Substitutions in a minibinder against a GPP34 family phosphoprotein

The target was a GPP34 family phosphoprotein from Micrococcaceae.

Target sequence: MMSETQGTKNRPLNIAEYYLLTCLDQHGKLLTQTHTVRVGIAGAVLTDLARRGCLYVTRDLVIVKSAPDIVLEEPLASVLQIMKDAPENQDAEQWINRFSRPALMDAILESLQTRGDITVMTKRFLGLVPRTRYVPDESYGRMDMYVRLRATLLGRDTALDASTWPLVQLLYSTDVLTRLFPGLQNKMVKERLDAFHAEAAQQEPAIAESLQAVENAIAESLTATRGQATGMRG

Starting binder sequence: SKKEKYTAAGLAIISLQAQQKDAEDAEDVDAARKFHNQIVDIFNDFIDDAEAAGDTAQVDETKDFIADRIDEFNDFLDDMNN

All structures and binding outcomes described here were predicted by computation, and none was measured in an experiment.

The first mutant changed I to F at position 14, in helix 1 of the binder, where isoleucine lay against target L128 and V129. Computed binding went down, and the starting design remained the running best. The mutant could not be placed reliably on the target, so its contacts offered no explanation.

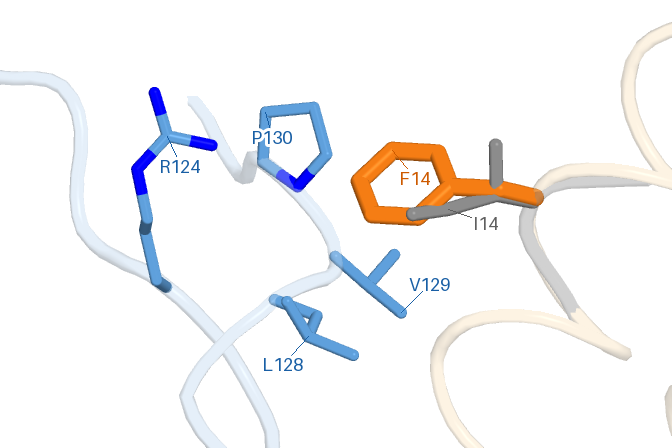
I to F at position 14, overlaid on the earlier pose near target R124, L128, V129 and P130, with the old side chain gray, the new one orange and target residues blue. The close-ups each come from a single predicted structure, whose polar contacts are dashed; the text goes by what most predictions agree on, which may be fewer bonds.

The next mutant replaced the same isoleucine with a larger ring, I to W at position 14. It was a better predicted binder and became the running best. W14 touched target L128 and P130, while binder D64 traded its salt bridge with target K29 for bridges with R131 and R133. Since phenylalanine had fared worse, the benefit probably came from tryptophan's particular reach or the rearranged charge pairs, and not simply from an aromatic ring.

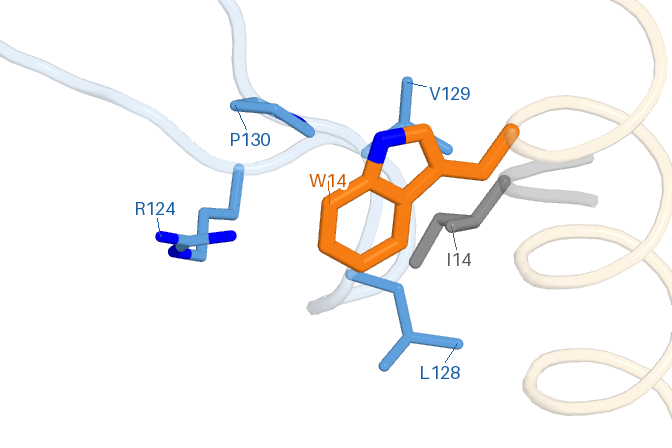
I to W at position 14, with target R124, L128, V129 and P130.

In helix 2, F to L at position 46 replaced a ring that rested on target L126. The substitution was computed to be favorable and was kept. L46 contacted both F125 and L126 of the target, suggesting that a smaller, branched side chain fitted this hydrophobic pair more comfortably.

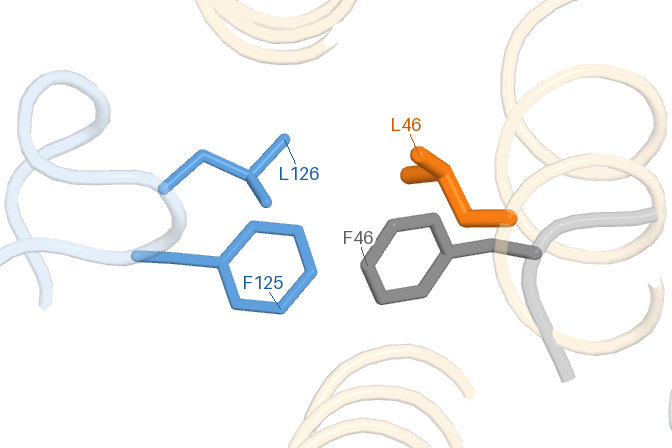
F to L at position 46, with target F125 and L126.

Q to V at position 17 altered a helix 1 residue that only grazed target V129. Computed binding was essentially unchanged, and the glutamine stayed. Valine made no lasting contact, so this position probably contributed little.

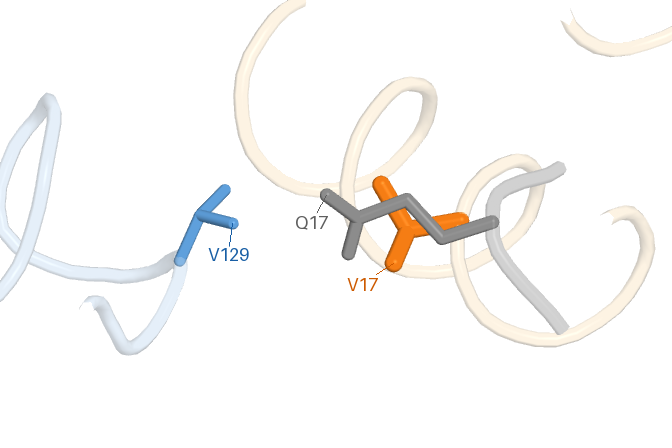
Q to V at position 17, with target V129.

One mutant combined R to E at position 33 and H to S at position 36, both in helix 2, with F to L at position 65 in helix 3. R33 had hydrogen-bonded to the backbone of target Q228, H36 had brushed target A229 and T230, and F65 had sat against target F125, V129 and R131. This was a far poorer predicted binder and was dropped. No trustworthy bound arrangement emerged. Losing the well-surrounded F65 ring was a plausible cause, but the three effects could not be separated.

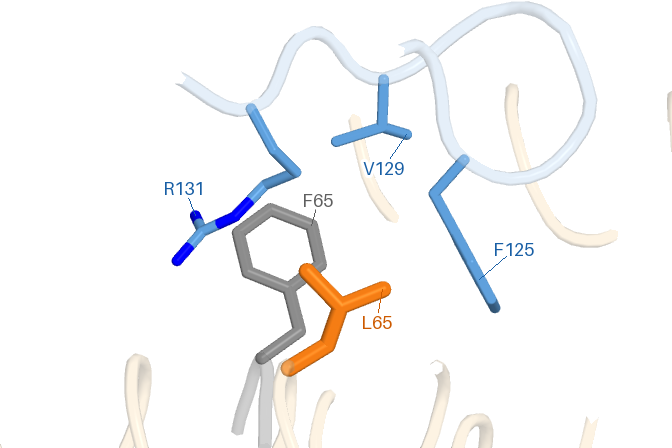
F to L at position 65, with target F125, V129 and R131.

N to W at position 44 enlarged a helix 2 residue that touched target R233. Computed binding went up, making this the running best. W44 still lay against target R233 and hydrogen-bonded to it through the binder backbone, as well as to the backbone of target G231. Binder V40, D41 and I70 gained contacts along the target's C-terminal tail, while N37 and I66 lost theirs. The tail may have settled differently around the large ring.

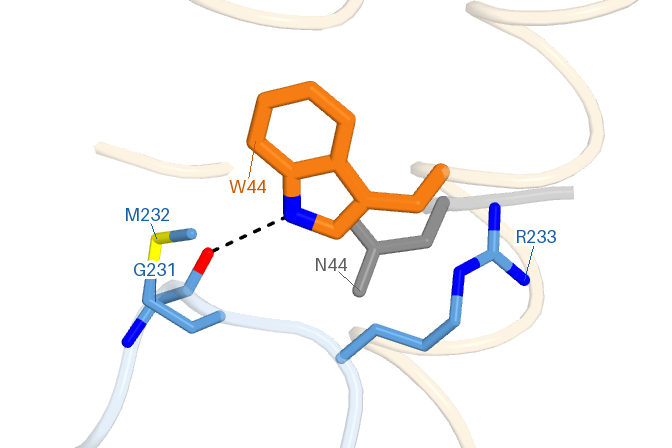
N to W at position 44, with target G231, M232 and R233.

The next mutant joined F to L at position 43, W to N at position 44 and D to A at position 75. In helix 2, F43 had touched target F125 and W44 had held the tail. In helix 3, D75 had formed salt bridges with target R38, R101 and R226. The combination was expected to enhance affinity, and all three substitutions were carried forward.

L43 retained the contact with target F125, the restored N44 met target M232 and R233, and A75 lay against target T34. Charged groups pay a price for shedding water, so the salt bridges may have been worth less than they appeared, although no single substitution could be credited.

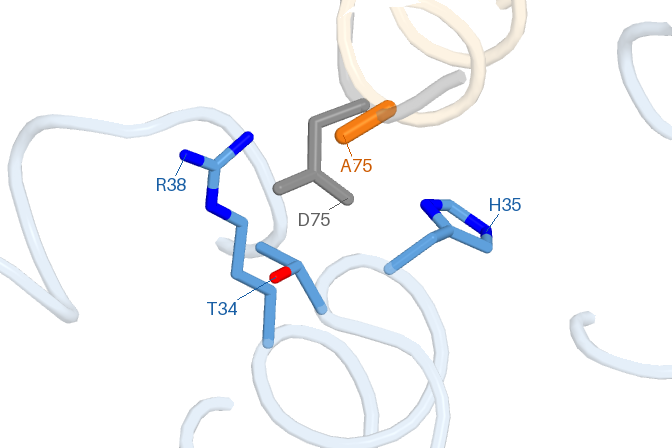
D to A at position 75, with the old binder overlaid on the new pose near target T34, H35 and R38.

L to H at position 77 changed a helix 3 residue that leaned on target G227. Computed binding fell sharply, and leucine was retained. H77 found no stable partner, and binder H36, N37 and K63 lost contacts with target T230 or M232. The nonpolar leucine may have helped seat the tail in a way that the more polar histidine could not.

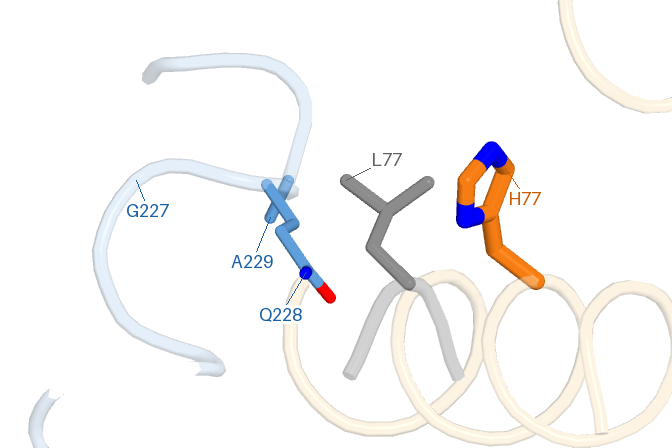
L to H at position 77, with target G227, Q228 and A229.

Another mutant carried W to Y at position 14, Q to M at position 58 and F to W at position 65. W14 had touched target L128 and P130. In helix 3, Q58 had skimmed target F125 and L126, and F65 had met target F125, V129 and R131. The set was computed to be strongly unfavorable and was discarded.

Y14 kept only target P130, M58 touched target L126, and W65 added target R124. Binder D64 and D68 lost their salt bridges with target R131, which now paired with binder E72 and lay near the like charge of binder R69. The bulkier W65 might have disturbed this network, but it was not tested alone.

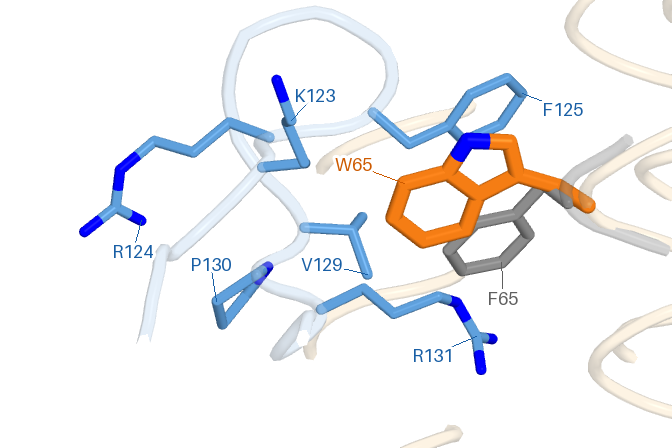
F to W at position 65, with target R124, F125, V129 and R131 among the residues drawn.

H to L at position 36 replaced a helix 2 side chain that by now hydrogen-bonded to the backbone of target T230. The substitution was expected to reduce affinity greatly and was not kept. L36 made no persistent contact, binder K63 and I70 lost their hold on the tail, and binder D68 lost a salt bridge with target K29. Leucine's side chain cannot form hydrogen bonds, which may have loosened the tail.

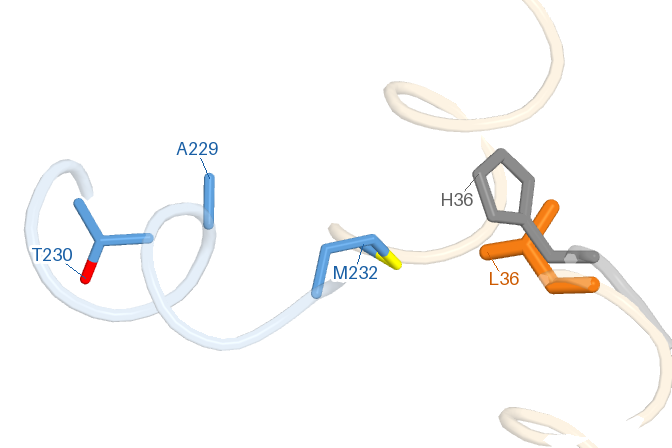
H to L at position 36, with target A229, T230 and M232.

The following mutant combined W to I at position 14, I to R at position 66 and D to A at position 78. W14 had rested on target L128 and P130. In helix 3, I66 had touched target M232, and D78 had met target H35 and R226 and hydrogen-bonded to the G227 backbone. Computed binding rose, and this became the running best.

I14 again contacted target L128 and V129, A78 kept target H35, and R66 had no consistent partner. Binder T7 gained target L128 and binder N81 gained target Q228, while binder H36, N37 and K63 let go of the tail. Those tail contacts thus seemed dispensable here, though the source of the gain remained unresolved.

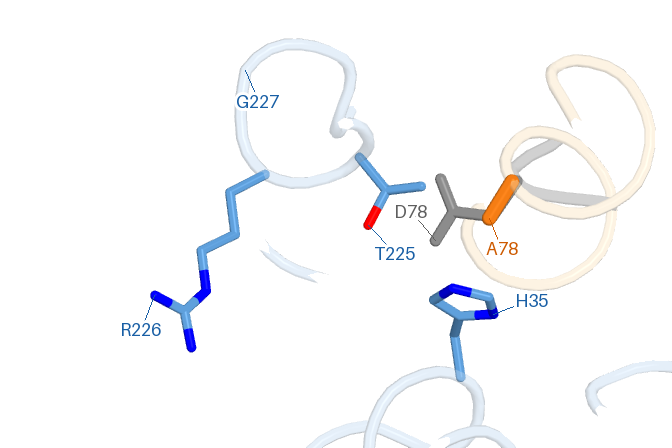
D to A at position 78, with target H35, T225, R226 and G227.

H to Y at position 36 revisited the helix 2 histidine, which no longer held any regular target contact. The substitution was computed to be about neutral and was left out. Y36 hydrogen-bonded to the backbone of target G231. A polar ring may have suited this site better than leucine, although the two were tried in different backgrounds.

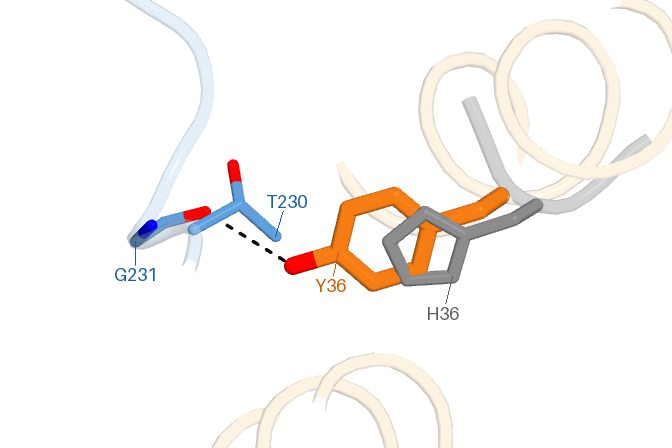
H to Y at position 36, with target T230 and G231.

E to D at position 61 shortened an acidic helix 3 residue lying against target F125. Computed binding held about level, so the running best stood. D61 formed a salt bridge with target R131, and binder I13 picked up target F125. With binder D64 and D68 already engaging that arginine, another acid perhaps had little to add.

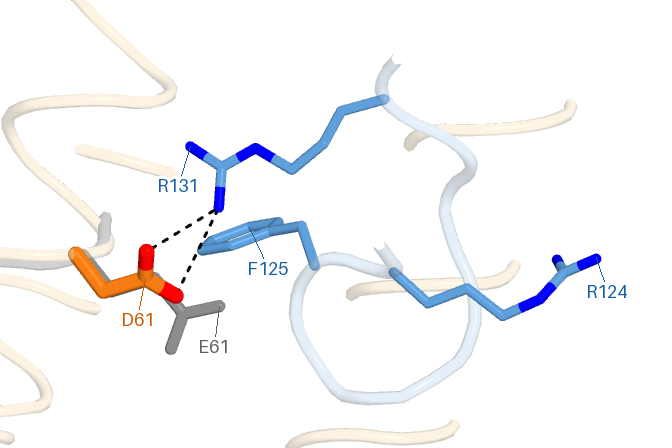
E to D at position 61, with target R124, F125 and R131.

I to L at position 14 moved the branch point of the helix 1 side chain touching target L128 and V129. The mutant was a comparable predicted binder, and isoleucine stayed. L14 kept only target V129, and binder T7 lost target L128, suggesting that this patch tolerated some change in packing.

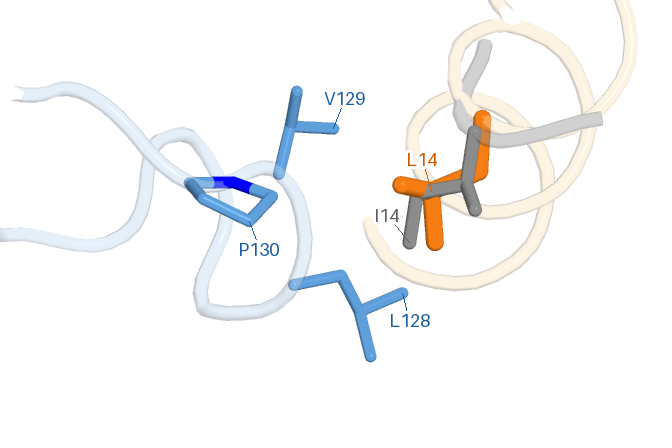
I to L at position 14, with target L128, V129 and P130.

Near the end of helix 3, N to K at position 81 replaced a residue that touched and hydrogen-bonded to target Q228. Expected affinity hardly moved, and the substitution was not adopted. K81 kept the contact without the hydrogen bond, which was therefore probably of little value.

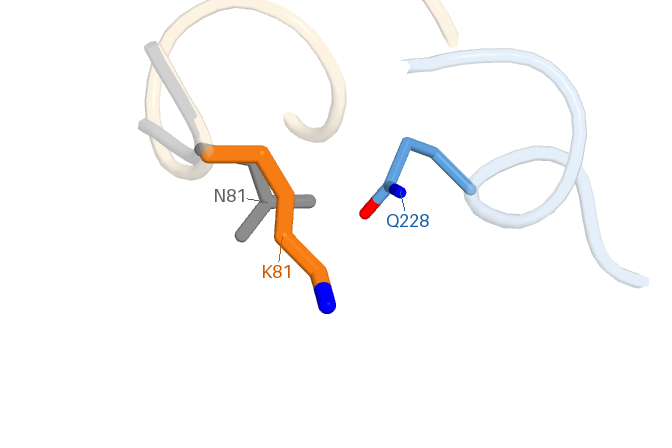
N to K at position 81, with target Q228.

N to H at position 82 changed the binder's terminal loop residue, which rested on target N97. Computed binding stayed much the same, and asparagine remained. H82 added a hydrogen bond to the backbone of target N97, but a bond from a mobile chain end may have offered little net benefit.

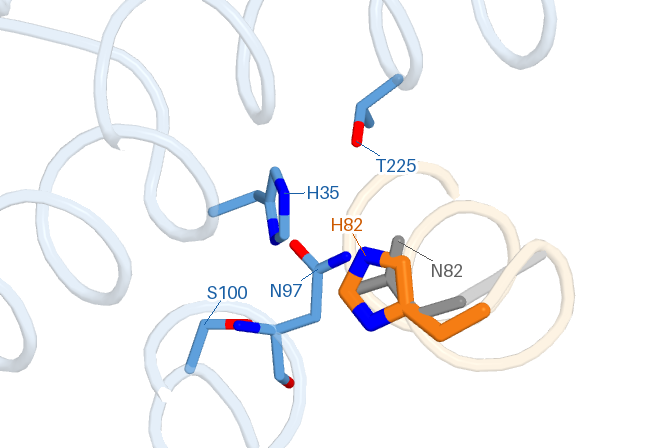
N to H at position 82, with target H35, N97, S100 and T225.

D to E at position 79 lengthened a helix 3 residue that lay against target R101 and hydrogen-bonded to it through the binder backbone. The effect was computed to be roughly neutral, leaving the running best unchanged. E79 still touched target R101 and reached target R38 for a salt bridge, which perhaps only offset the lost hydrogen bond.

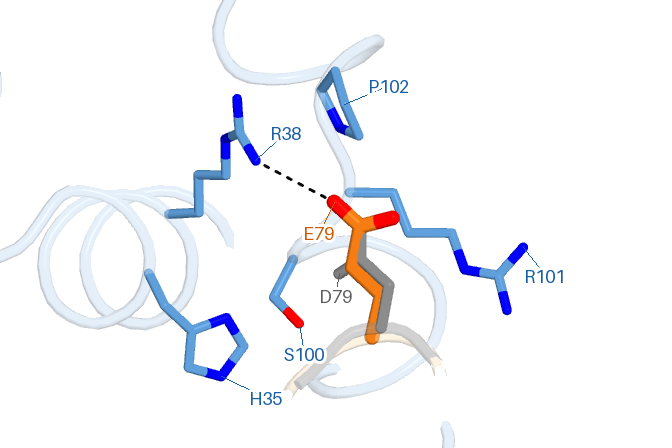
D to E at position 79, with target H35, R38, S100, R101 and P102.

The overall best was a far better predicted binder than the start. It carried F to L at positions 43 and 46, I to R at position 66, and D to A at positions 75 and 78.

Final binder sequence: SKKEKYTAAGLAIISLQAQQKDAEDAEDVDAARKFHNQIVDILNDLIDDAEAAGDTAQVDETKDFRADRIDEFNAFLADMNN

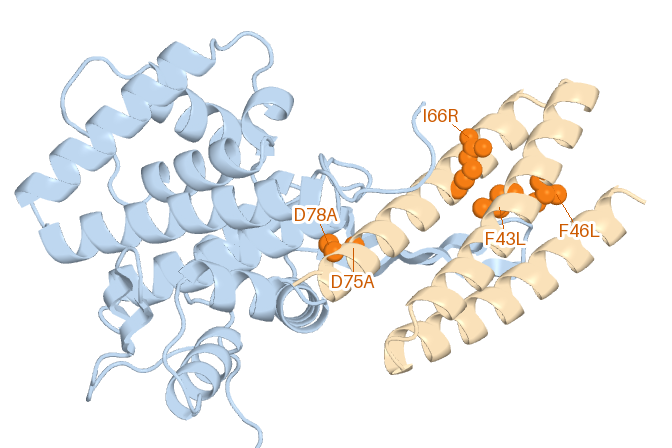
The whole final complex, with the target pale blue, the binder pale orange and side chains that differ from the start as orange spheres.

For this target, the predictions favored a hydrophobic surface against target F125, L126, L128 and V129, supplied mainly by binder Y6, L11, I13, I14, L43, L46 and F65. Leucine was preferred over phenylalanine at position 46. Position 14 accepted isoleucine, leucine or tryptophan but disfavored phenylalanine. Phenylalanine was the safest choice at position 65, although its replacements were tried only alongside other substitutions.

Beside that patch, the favored design placed acids at binder positions 64 and 68 against target K29, R131 and R133, and binder D71 hydrogen-bonded to target T34. Small alanines at positions 75 and 78, each introduced within a combination, faced target T34 and H35. The predictions argued against histidine in place of binder L77 and against leucine at position 36, even though neither position held a steady contact in the final complex. Extra salt bridges or hydrogen bonds from positions 61, 79 and 82 brought no computed gain.